The target was the putative HTH-type transcriptional regulator YddM: MNMYNPAHPGEVLREWLPEGMRIEQAAKELHISRTTLSKVLNAKSGLTATMALRLSAWLGTSPDLWLGMQLQWELRQAKKKRLPTIKPLKRQAASIA

The starting binder was an antibody Fv: VH: QVQLQQSRAELARPGASVKMSCKASGYGFTKDLMQWVKQRPGQALEWIGYIEPSFGYLKNNQKFKDKATLTADKSSSTAYMQLSSLTSDDSAVYYCARQFRVQIYWGQGTTLTVSS VL: DIVLTQSPAILSVTPGDSVSLSCRASQSVGKYLHWYQQRSHESPRLLITYGGKLASGIPSRFSGNGSGTDFTLNINSVETEDFGMYFCQQYLKEPYTFGGGTKLEIK

The predicted pose of the binder on its target:
């Protein structure tokens, strides 16, 4: 499967910030620490649901946007790793007809 | 000043495909989402989906998953929507809308008529 | 899908009247609700975002309030350019959905 490299949501957020806005000011408006925001912007940590809500209110987006991007990015990272072979769960023989 | 210019009205036959465009000007194409909306007379507007053009993230309304294909070309600041396997139910006005933070700007609409 | 029900379907008024339009969601959308205006033969225009924030360039005679499931768009002293269709849209959960609209028409 040859797909786009999904971006970390912090990369999208960095692109969307107003030109020249300092990280300190953005963090203040979001009511989070500068360190927390910096980690997200630099793809060092993901978004919490609470942060997705804050970004949504601040930027006028749905929280599903931010969390959806994060999910796609995390799946991409997990697919880069070597995984053990997982056999499908065998079908139950219970009374299910 | 943000402006969205949509492609001309389309007339198509059932079973065909059409590709509409939405060209953005006056503001950076890559700083928000491009959304698409369907409007049929006497019916509620329907959200088709969006594309984030910098990084290619997109989402479709499940209702349109097999009907509409969204793409974007950053170099021309243009978003595209292709509608496939057309039926008369696809006759509508289609809008692109640009969500910039707390603002939403709409194109003028592209009318699609599907007739036999 | 979250269903938005707008009422009334049609509202006939005289210029100068003040009116309120209702949008009710089938489940809570918090404050994630837009209001749009669409005049005849025009594209939609954003009036109110986040349940009550006035969009850029929109006259102050428009206001919005509500959260959760019940939202109201108010128009103080309707002007002749205000006649047309009004839609709400929720943007909390995909798919984003619209109400069926309220037509504001001259009496």
């Amino acid at each position: 499967m040859n797909m786009y490299n999904p971006a970390h949501p912090g990369e999208v957020l960095r692109e969307w910030l107003p030109e020249g806005m300092r990280i300190e000011q953005a963090a203040k408006e979001l009511h989070i620490s500068r360190t927390t925001l910096s980690k997200v912007l630099n793809a060092k940590s993901g978004l919490t649901a609470t942060m997705a809500l804050r970004l949504s209110a601040w930027l006028g987006t749905s929280p599903d946007l931010w969390l959806g991007m994060q999910l796609q990015w995390e799946l991409r990272q997990a697919k880069k790793k070597r995984l053990p072979t997982i056999k499908p769960l065998k079908r139950q023989a219970a009374s299910i007809a | 000043q943000v402006q969205l210019q949509q492609s001309r009205a389309e007339l198509a036959r059932p079973g065909a495909s059409v590709k509409m465009s939405c060209k953005a000007s006056g503001y950076g194409f890559t700083k928000d989402l491009m959304q698409w909306v369907k409007q049929r007379p006497g019916q509620a507007l329907e959200w088709i989906g969006y594309i984030e053009p910098s990084f290619g993230y997109l989402k479709n309304n499940q209702k349109f998953k097999d009907k509409a294909t969204l793409t974007a070309d950053k170099s021309s600041s243009t978003a595209y929507m292709q509608l496939s396997s057309l039926t008369s139910d696809d006759s509508a006005v289609y809008y692109c809308a640009r969500q910039f933070r707390v603002q939403i700007y709409w194109g003028q609409g592209t009318t699609l008529t599907v007739s036999s | 899908d979250i269903v938005l029900t707008q009422s009334p379907a049609i509202l006939s008024v005289t210029p100068g009247d003040s009116v309120s339009l209702s949008c009710r969601a089938s489940q809570s959308v918090g404050k994630y609700l837009h209001w749009y205006q669409q005049r005849s033969h025009e594209s939609p225009r954003l009036l109110i975002t986040y349940g009550g924030k006035l969009a850029s360039g929109i006259p102050s005679r428009f206001s919005g309030n509500g959260s959760g499931t019940d939202f109201t768009l108010n128009i103080n002293s309707v002007e002749t350019e205000d006649f047309g269709m009004y839609f709400c849209q929720q943007y909390l959960k995909e798919p984003y959905t619209f109400g069926g609209g309220t037509k504001l028409e001259i009496k």

Heavy- and light-chain residues carry the prefixes H: and L:, and target residues have none. Numbering runs sequentially along each chain rather than following an antibody scheme.

The site comprised two largely helical stretches of YddM. On the first, H:Phe55 lay against Ala7, Glu11 and Val12, while CDR-H1 reached Glu15 and Glu19. The second, from Leu53 to about Gln72, met the light chain, CDR-H3 and the tyrosines of CDR-H2. H:Leu33 bridged the two at Trp16 and Leu65. All structures and binding changes described here were computed, and none was checked by experiment.

## Mutant 1: L:Tyr32Phe

Where L:Tyr32Phe was made, predicted affinity climbed. In CDR-L1, the tyrosine had packed against Leu53, Ser56 and Pro63 and hydrogen-bonded to the Leu53 backbone. Phenylalanine lost the bond but kept the packing, suggesting that this largely nonpolar patch suited the ring better without a hydroxyl to desolvate. The mutant became the incumbent, the best design so far and the base for further swaps.

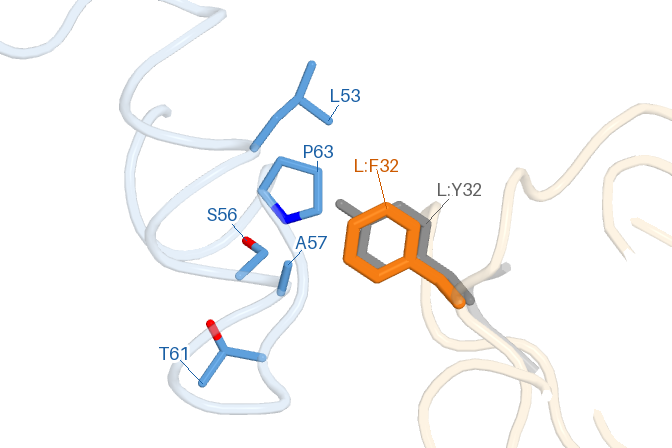
L:Tyr32Phe is shown with the old side chain gray, the new one orange, and target residues including Leu53, Ser56 and Pro63 blue. Each close-up shows one of several predicted models, with close polar atoms joined by dashes; a bond that most other predictions lack is treated as absent in the text.

## Mutant 2: H:Thr30Ile and H:Leu33Arg

Between the incumbent and the mutant carrying H:Thr30Ile and H:Leu33Arg, the better predicted binder was the incumbent, by far. Isoleucine gave up the threonine's hydrogen bonds to Glu15 and Trp16. Arginine still lay against Trp16 and Leu65, but placed a charge between hydrophobic residues, which was probably costly. Either CDR-H1 swap could have contributed.

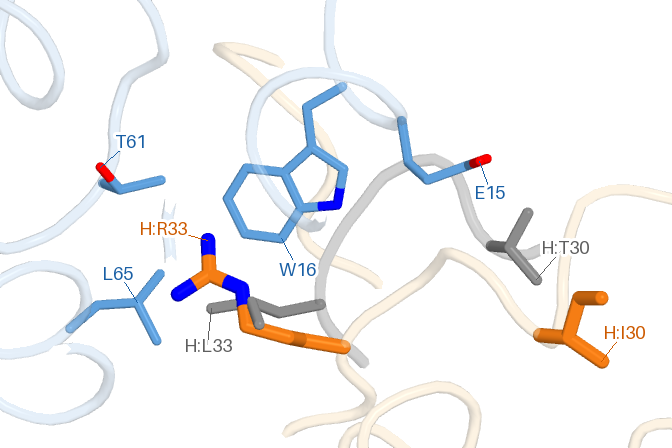
H:Thr30Ile and H:Leu33Arg appear with Glu15, Trp16, Thr61 and Leu65.

## Mutant 3: H:Ser54Gly and H:Phe55Ala

H:Ser54Gly and H:Phe55Ala were evaluated together, and the prediction was strongly unfavorable. No reliable complex emerged, leaving only the old CDR-H2 contacts to interpret. The serine had merely grazed Glu15, whereas the phenylalanine had covered Ala7, Glu11 and Val12. Alanine was presumably too small for that surface, and glycine may have loosened the loop.

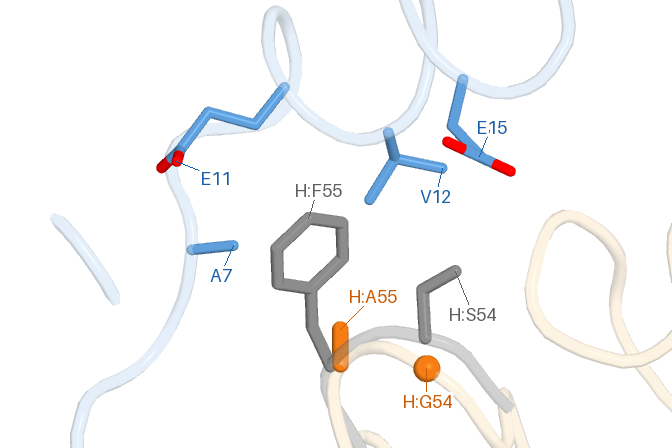
H:Ser54Gly and H:Phe55Ala are laid onto the earlier pose beside Ala7, Glu11, Val12 and Glu15.

## Mutant 4: H:Leu33Val and H:Phe55Val

According to the prediction, the mutant with H:Leu33Val and H:Phe55Val bound far worse than the incumbent. It could not be placed with confidence. Both positions remained hydrophobic, but the short, branched valines may have failed to reach Trp16 and Leu65 in one case and the Val12 patch in the other.

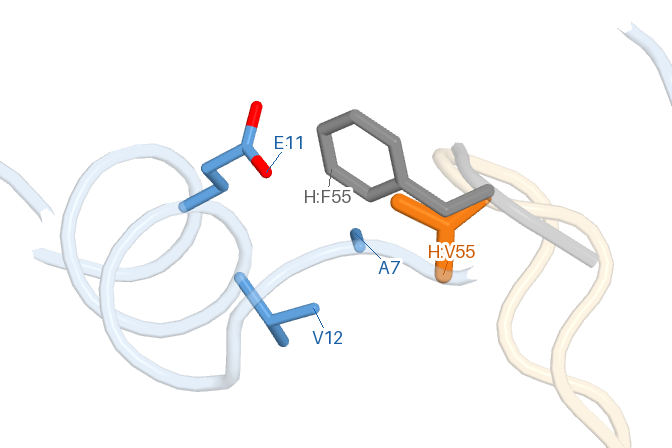
H:Phe55Val is superimposed on the earlier pose near Ala7, Glu11 and Val12.

## Mutant 5: H:Lys31His and H:Tyr50Ile

Pairing H:Lys31His with H:Tyr50Ile gave a loss in computed affinity. In the incumbent, the lysine made a salt bridge with Glu15 and a hydrogen bond to its backbone. Histidine instead rested on Val12 and Glu15 and bonded through its own backbone to Trp16. Isoleucine lost the tyrosine's packing on Leu65, and the whole pose shifted, obscuring each swap's share.

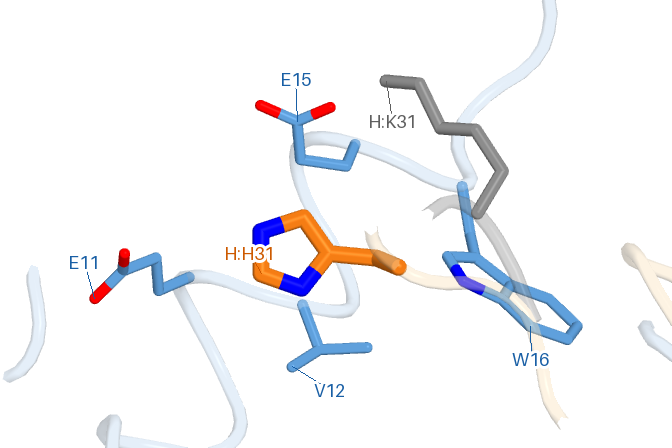
H:Lys31His appears near Glu11, Val12, Glu15 and Trp16, with the old binder laid onto the new pose.

## Mutant 6: H:Lys31Ile and L:Leu92Asp

With H:Lys31Ile and L:Leu92Asp in place, modelled affinity fell. Isoleucine could not pair with Glu15, and neighboring H:Thr30 also let go of the target. In CDR-L3, aspartate kept the backbone hydrogen bond to Ser62 but lost the leucine's packing on Pro63. The missing salt bridge and the missing nonpolar contact were both plausible causes.

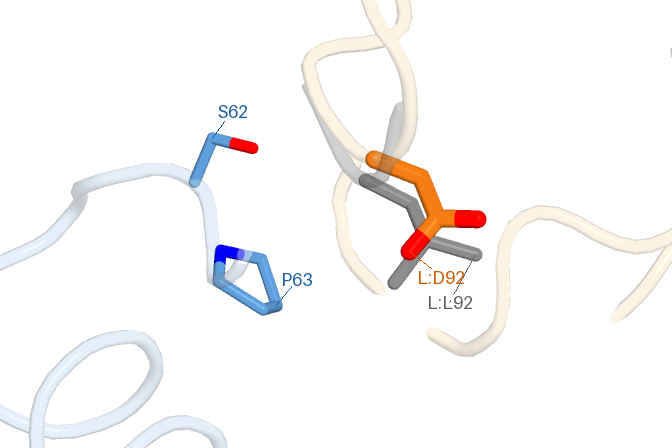
L:Leu92Asp is shown beside Ser62 and Pro63.

## Mutant 7: H:Ser54Glu and H:Tyr57Glu

Of the incumbent and the mutant with H:Ser54Glu and H:Tyr57Glu, the incumbent was predicted to bind much better. The mutant had no dependable pose. The tyrosine had spread across Leu65, Gly68, Met69 and Gln72, a surface probably ill suited to a carboxylate. A glutamate replacing H:Ser54 may also have repelled nearby Glu15.

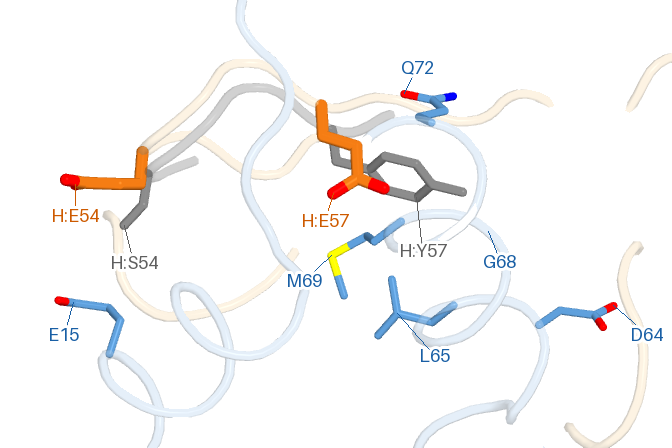
H:Ser54Glu and H:Tyr57Glu are laid onto the earlier pose with Glu15, Leu65, Gly68, Met69 and Gln72.

## Mutant 8: H:Lys31Ser and H:Asp32Glu

When H:Lys31Ser and H:Asp32Glu were assessed, the computed effect was highly unfavorable. The mutant's placement was uncertain. Serine lacked the charge and reach that had tied the lysine to Glu15, while the aspartate had only brushed Trp16. Losing lysine was the readier explanation, although the longer glutamate might have disturbed CDR-H1.

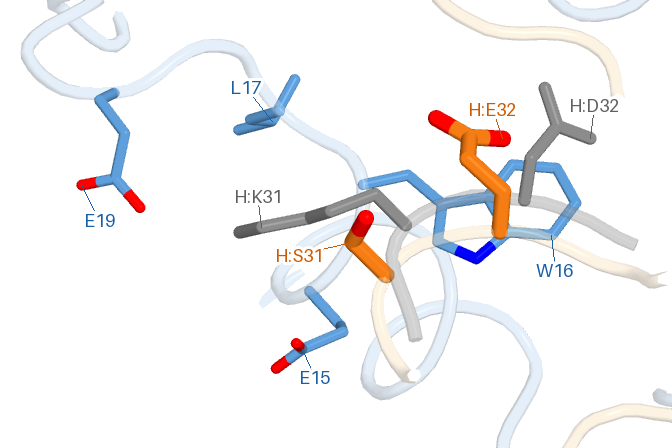
H:Lys31Ser and H:Asp32Glu are overlaid on the earlier pose near Glu15, Trp16, Leu17 and Glu19.

## Mutant 9: H:Phe55Lys and H:Arg101His

The mutant carrying H:Phe55Lys and H:Arg101His was predicted to bind far more weakly than the incumbent. No trustworthy pose was found. Despite the nearby charge of Glu11, lysine probably made a poor substitute for a ring over Ala7 and Val12. The CDR-H3 arginine had only skimmed Pro18, but its replacement could not be excluded as a cause.

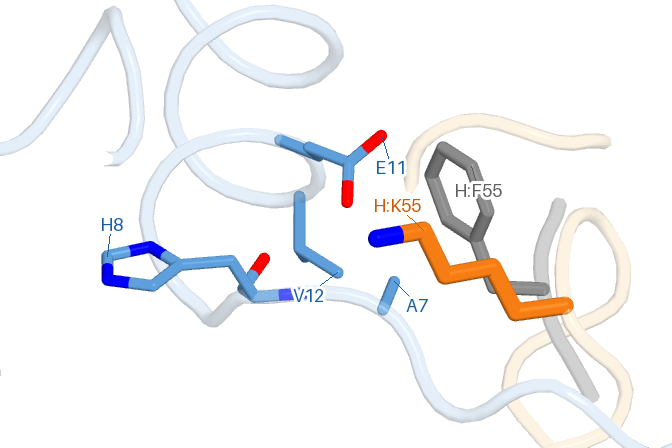
H:Phe55Lys is laid onto the earlier pose beside Ala7, His8, Glu11 and Val12.

## Mutant 10: H:Leu33Gly

H:Leu33Gly alone produced a large loss in predicted affinity. Glycine removed the side chain that had packed against Trp16 and Leu65, and no convincing complex remained. This isolated the position's importance. Read alongside the arginine and valine mutants, it suggested a need for nonpolar bulk with leucine's reach.

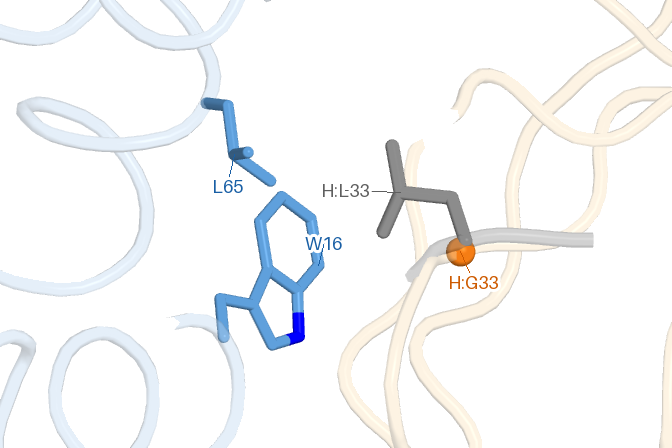
H:Leu33Gly is shown with Trp16 and Leu65.

## Mutant 11: H:Asp32Ser and L:Glu94Asp

Where H:Asp32Ser and L:Glu94Asp were made, predicted affinity was roughly preserved. The heavy-chain serine, like its predecessor, hardly met Trp16. The shorter light-chain acid lost its packing and backbone hydrogen bond with Asp64 while leaving like charges close together. New contacts between H:Val102 and Leu59 may have compensated. Neither swap was kept.

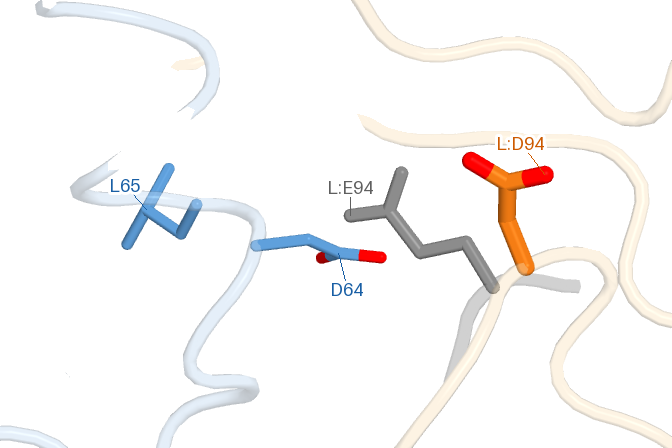
L:Glu94Asp appears beside Asp64 and Leu65.

## Mutant 12: H:Leu58Lys and L:Leu92Tyr

Between the incumbent and the mutant with H:Leu58Lys and L:Leu92Tyr, the better predicted binder was the mutant. Neither the old nor the new heavy-chain residue touched the target steadily, and tyrosine repeated the light-chain leucine's backbone bond to Ser62 and packing on Pro63. Aromatic rings often sit well against proline, but the unchanged contacts did not explain the gain. Both swaps were carried forward.

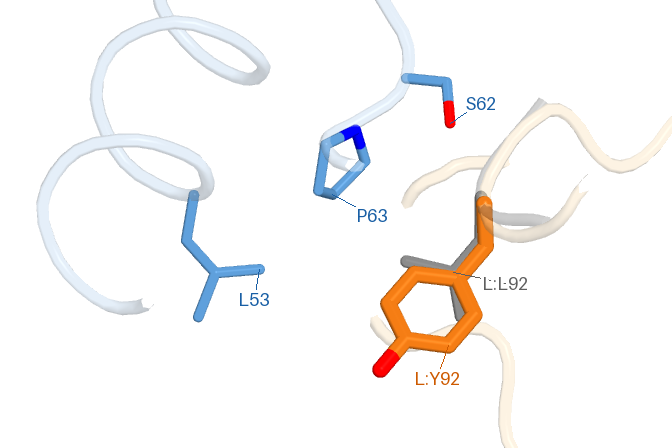
L:Leu92Tyr is shown with Leu53, Ser62 and Pro63.

## Mutant 13: H:Glu52Leu and H:Gly56Asn

H:Glu52Leu and H:Gly56Asn were evaluated together, and the prediction was favorable. The glutamate had packed on Val12, whereas leucine lightly touched Val12, Leu65 and Met69. Asparagine settled against Met3, which glycine had scarcely reached. Nearby, H:Phe55 gained a backbone-to-backbone hydrogen bond with Ala7 and packing on Glu15, although H:Thr30 lost its contacts.

Removing a charge from nonpolar surroundings may have helped, as may a closer fit of CDR-H2, but the effects were not separated. This mutant became the incumbent.

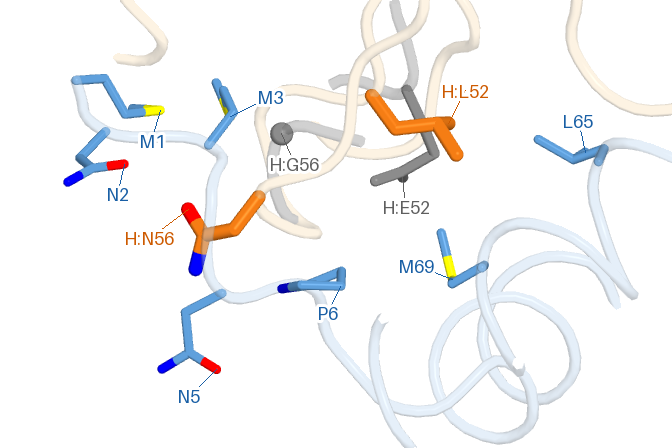
H:Glu52Leu and H:Gly56Asn appear with target residues including Met3, Leu65 and Met69.

## Mutant 14: H:Gln99Thr

According to the prediction, H:Gln99Thr bound worse than the incumbent. From CDR-H3, glutamine had hydrogen-bonded to the backbone of Gly60. Threonine made only glancing contact with Gly60 and Trp16, and although polar, it was apparently too short to supply the bond.

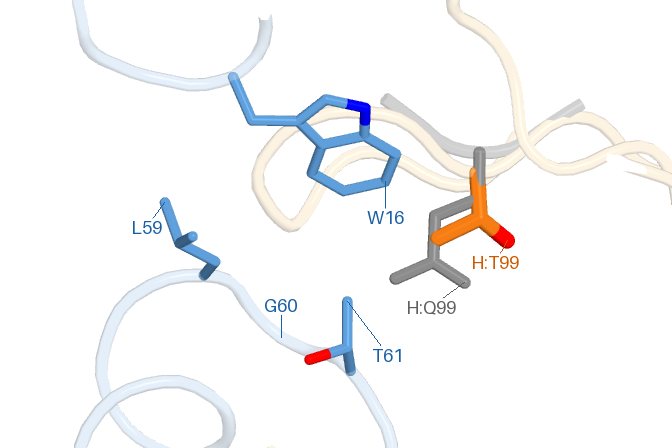
H:Gln99Thr is shown among Trp16, Leu59, Gly60 and Thr61.

## Mutant 15: H:Val102Thr

H:Val102Thr gave essentially no change in computed affinity. Threonine, similar to valine in shape, retained both the packing on Leu59 and the backbone-to-backbone hydrogen bond with it. That likely explained the tolerance, and the incumbent stayed.

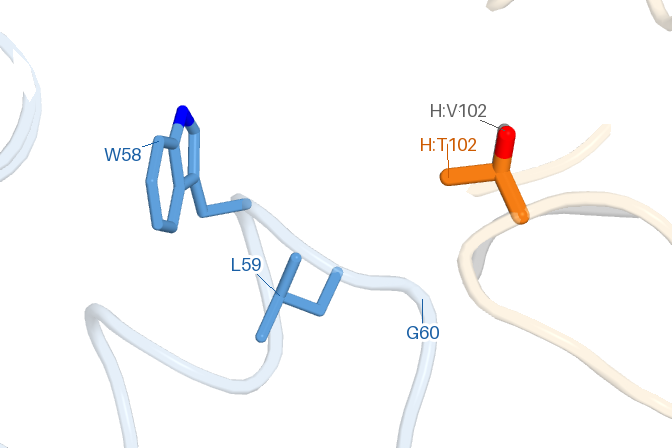
H:Val102Thr appears beside Trp58, Leu59 and Gly60.

## Mutant 16: L:Tyr96Leu

With L:Tyr96Leu in place, modelled affinity held about level. The CDR-L3 tyrosine had rested on Ser62, which leucine barely reached, and L:Tyr92 lost its contacts with Ser62 and Pro63. New packing elsewhere, including H:Leu33 on Leu65 and L:Phe32 on Ala57, may have offset this. The swap was not retained.

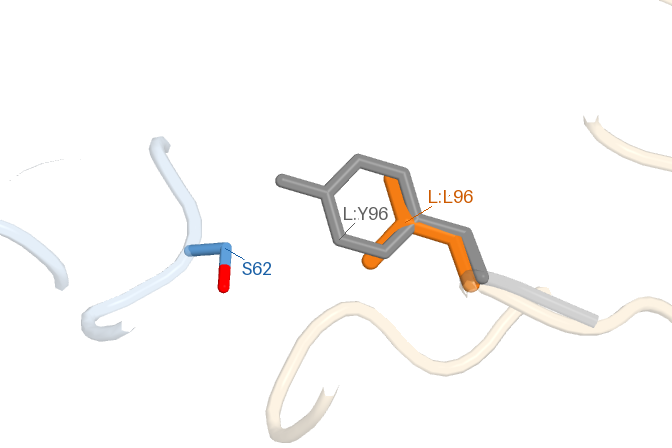
L:Tyr96Leu is shown next to Ser62.

## Mutant 17: H:Val102Thr and L:Val29Ile

Of the incumbent and the mutant with H:Val102Thr and L:Val29Ile, neither was clearly the better predicted binder. Threonine again preserved the Leu59 contacts, and the CDR-L1 position had no lasting target contact before or after. The incumbent remained.

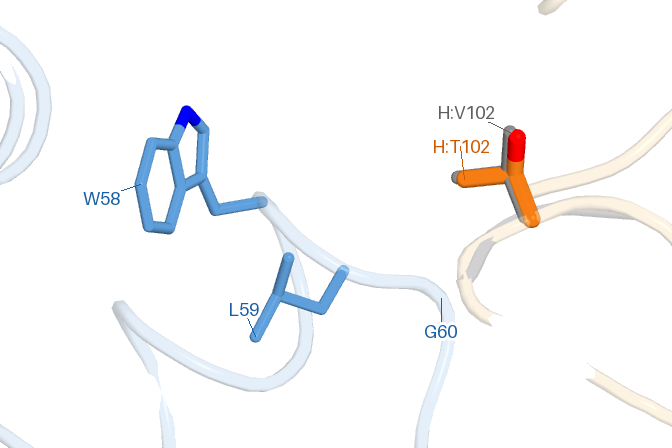
H:Val102Thr is drawn with Trp58, Leu59 and Gly60.

## Mutant 18: H:Val102Thr and L:Tyr92Ile

When H:Val102Thr was assessed with L:Tyr92Ile, the prediction was strongly unfavorable, and no reliable pose emerged. Because the threonine had been neutral alone, suspicion fell on isoleucine. Leucine and tyrosine had both fitted against Pro63, so branching close to the backbone may have disturbed CDR-L3 there.

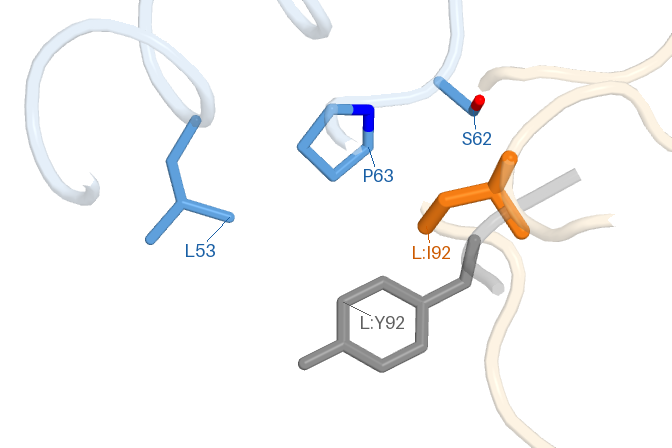
L:Tyr92Ile is shown near Leu53, Ser62 and Pro63.

## The resulting design

The best design overall was mutant 13: VH: QVQLQQSRAELARPGASVKMSCKASGYGFTKDLMQWVKQRPGQALEWIGYILPSFNYKKNNQKFKDKATLTADKSSSTAYMQLSSLTSDDSAVYYCARQFRVQIYWGQGTTLTVSS VL: DIVLTQSPAILSVTPGDSVSLSCRASQSVGKFLHWYQQRSHESPRLLITYGGKLASGIPSRFSGNGSGTDFTLNINSVETEDFGMYFCQQYYKEPYTFGGGTKLEIK

It carried L:Tyr32Phe, L:Leu92Tyr, H:Glu52Leu, H:Gly56Asn and H:Leu58Lys, and was predicted to bind far better than the start, through a confidently modelled interface.

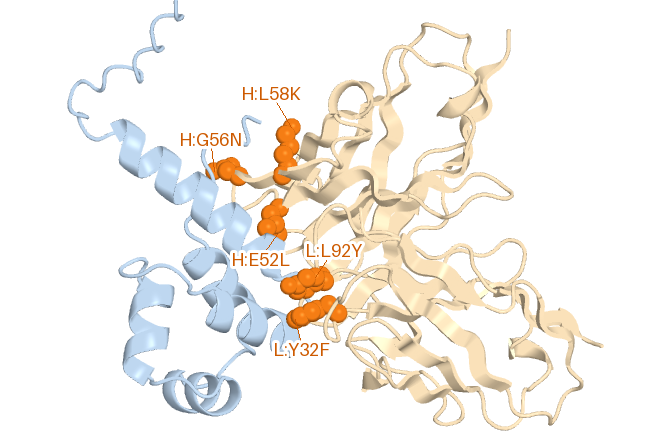
The final complex shows the target in pale blue and the binder in pale orange, with side chains changed from the start as orange spheres.

The predictions favored substantial nonpolar side chains across both stretches of YddM. Single swaps supported H:Leu33 against Trp16 and L:Phe32 against Leu53, Ser56 and Pro63. Paired swaps pointed to aromatic rings at H:Phe55 over the Val12 patch, H:Tyr57 along Leu65 to Gln72, and L:Tyr92 on Pro63, the last introduced together with H:Lys58. They also favored H:Leu52 with H:Asn56, which reached Met3. The preferred polar residues were long ones: H:Gln99 for the Gly60 backbone and, less certainly, H:Lys31 for Glu15.

H:Val102 and L:Tyr96 each tolerated the substitute tried. The changes to avoid, on these predictions, were shrinking H:Leu33 or H:Gln99 and, on evidence from pairs, charging H:Leu33, removing the charge of H:Lys31, stripping the rings from H:Phe55 or H:Tyr57, and placing aspartate or isoleucine at L:92.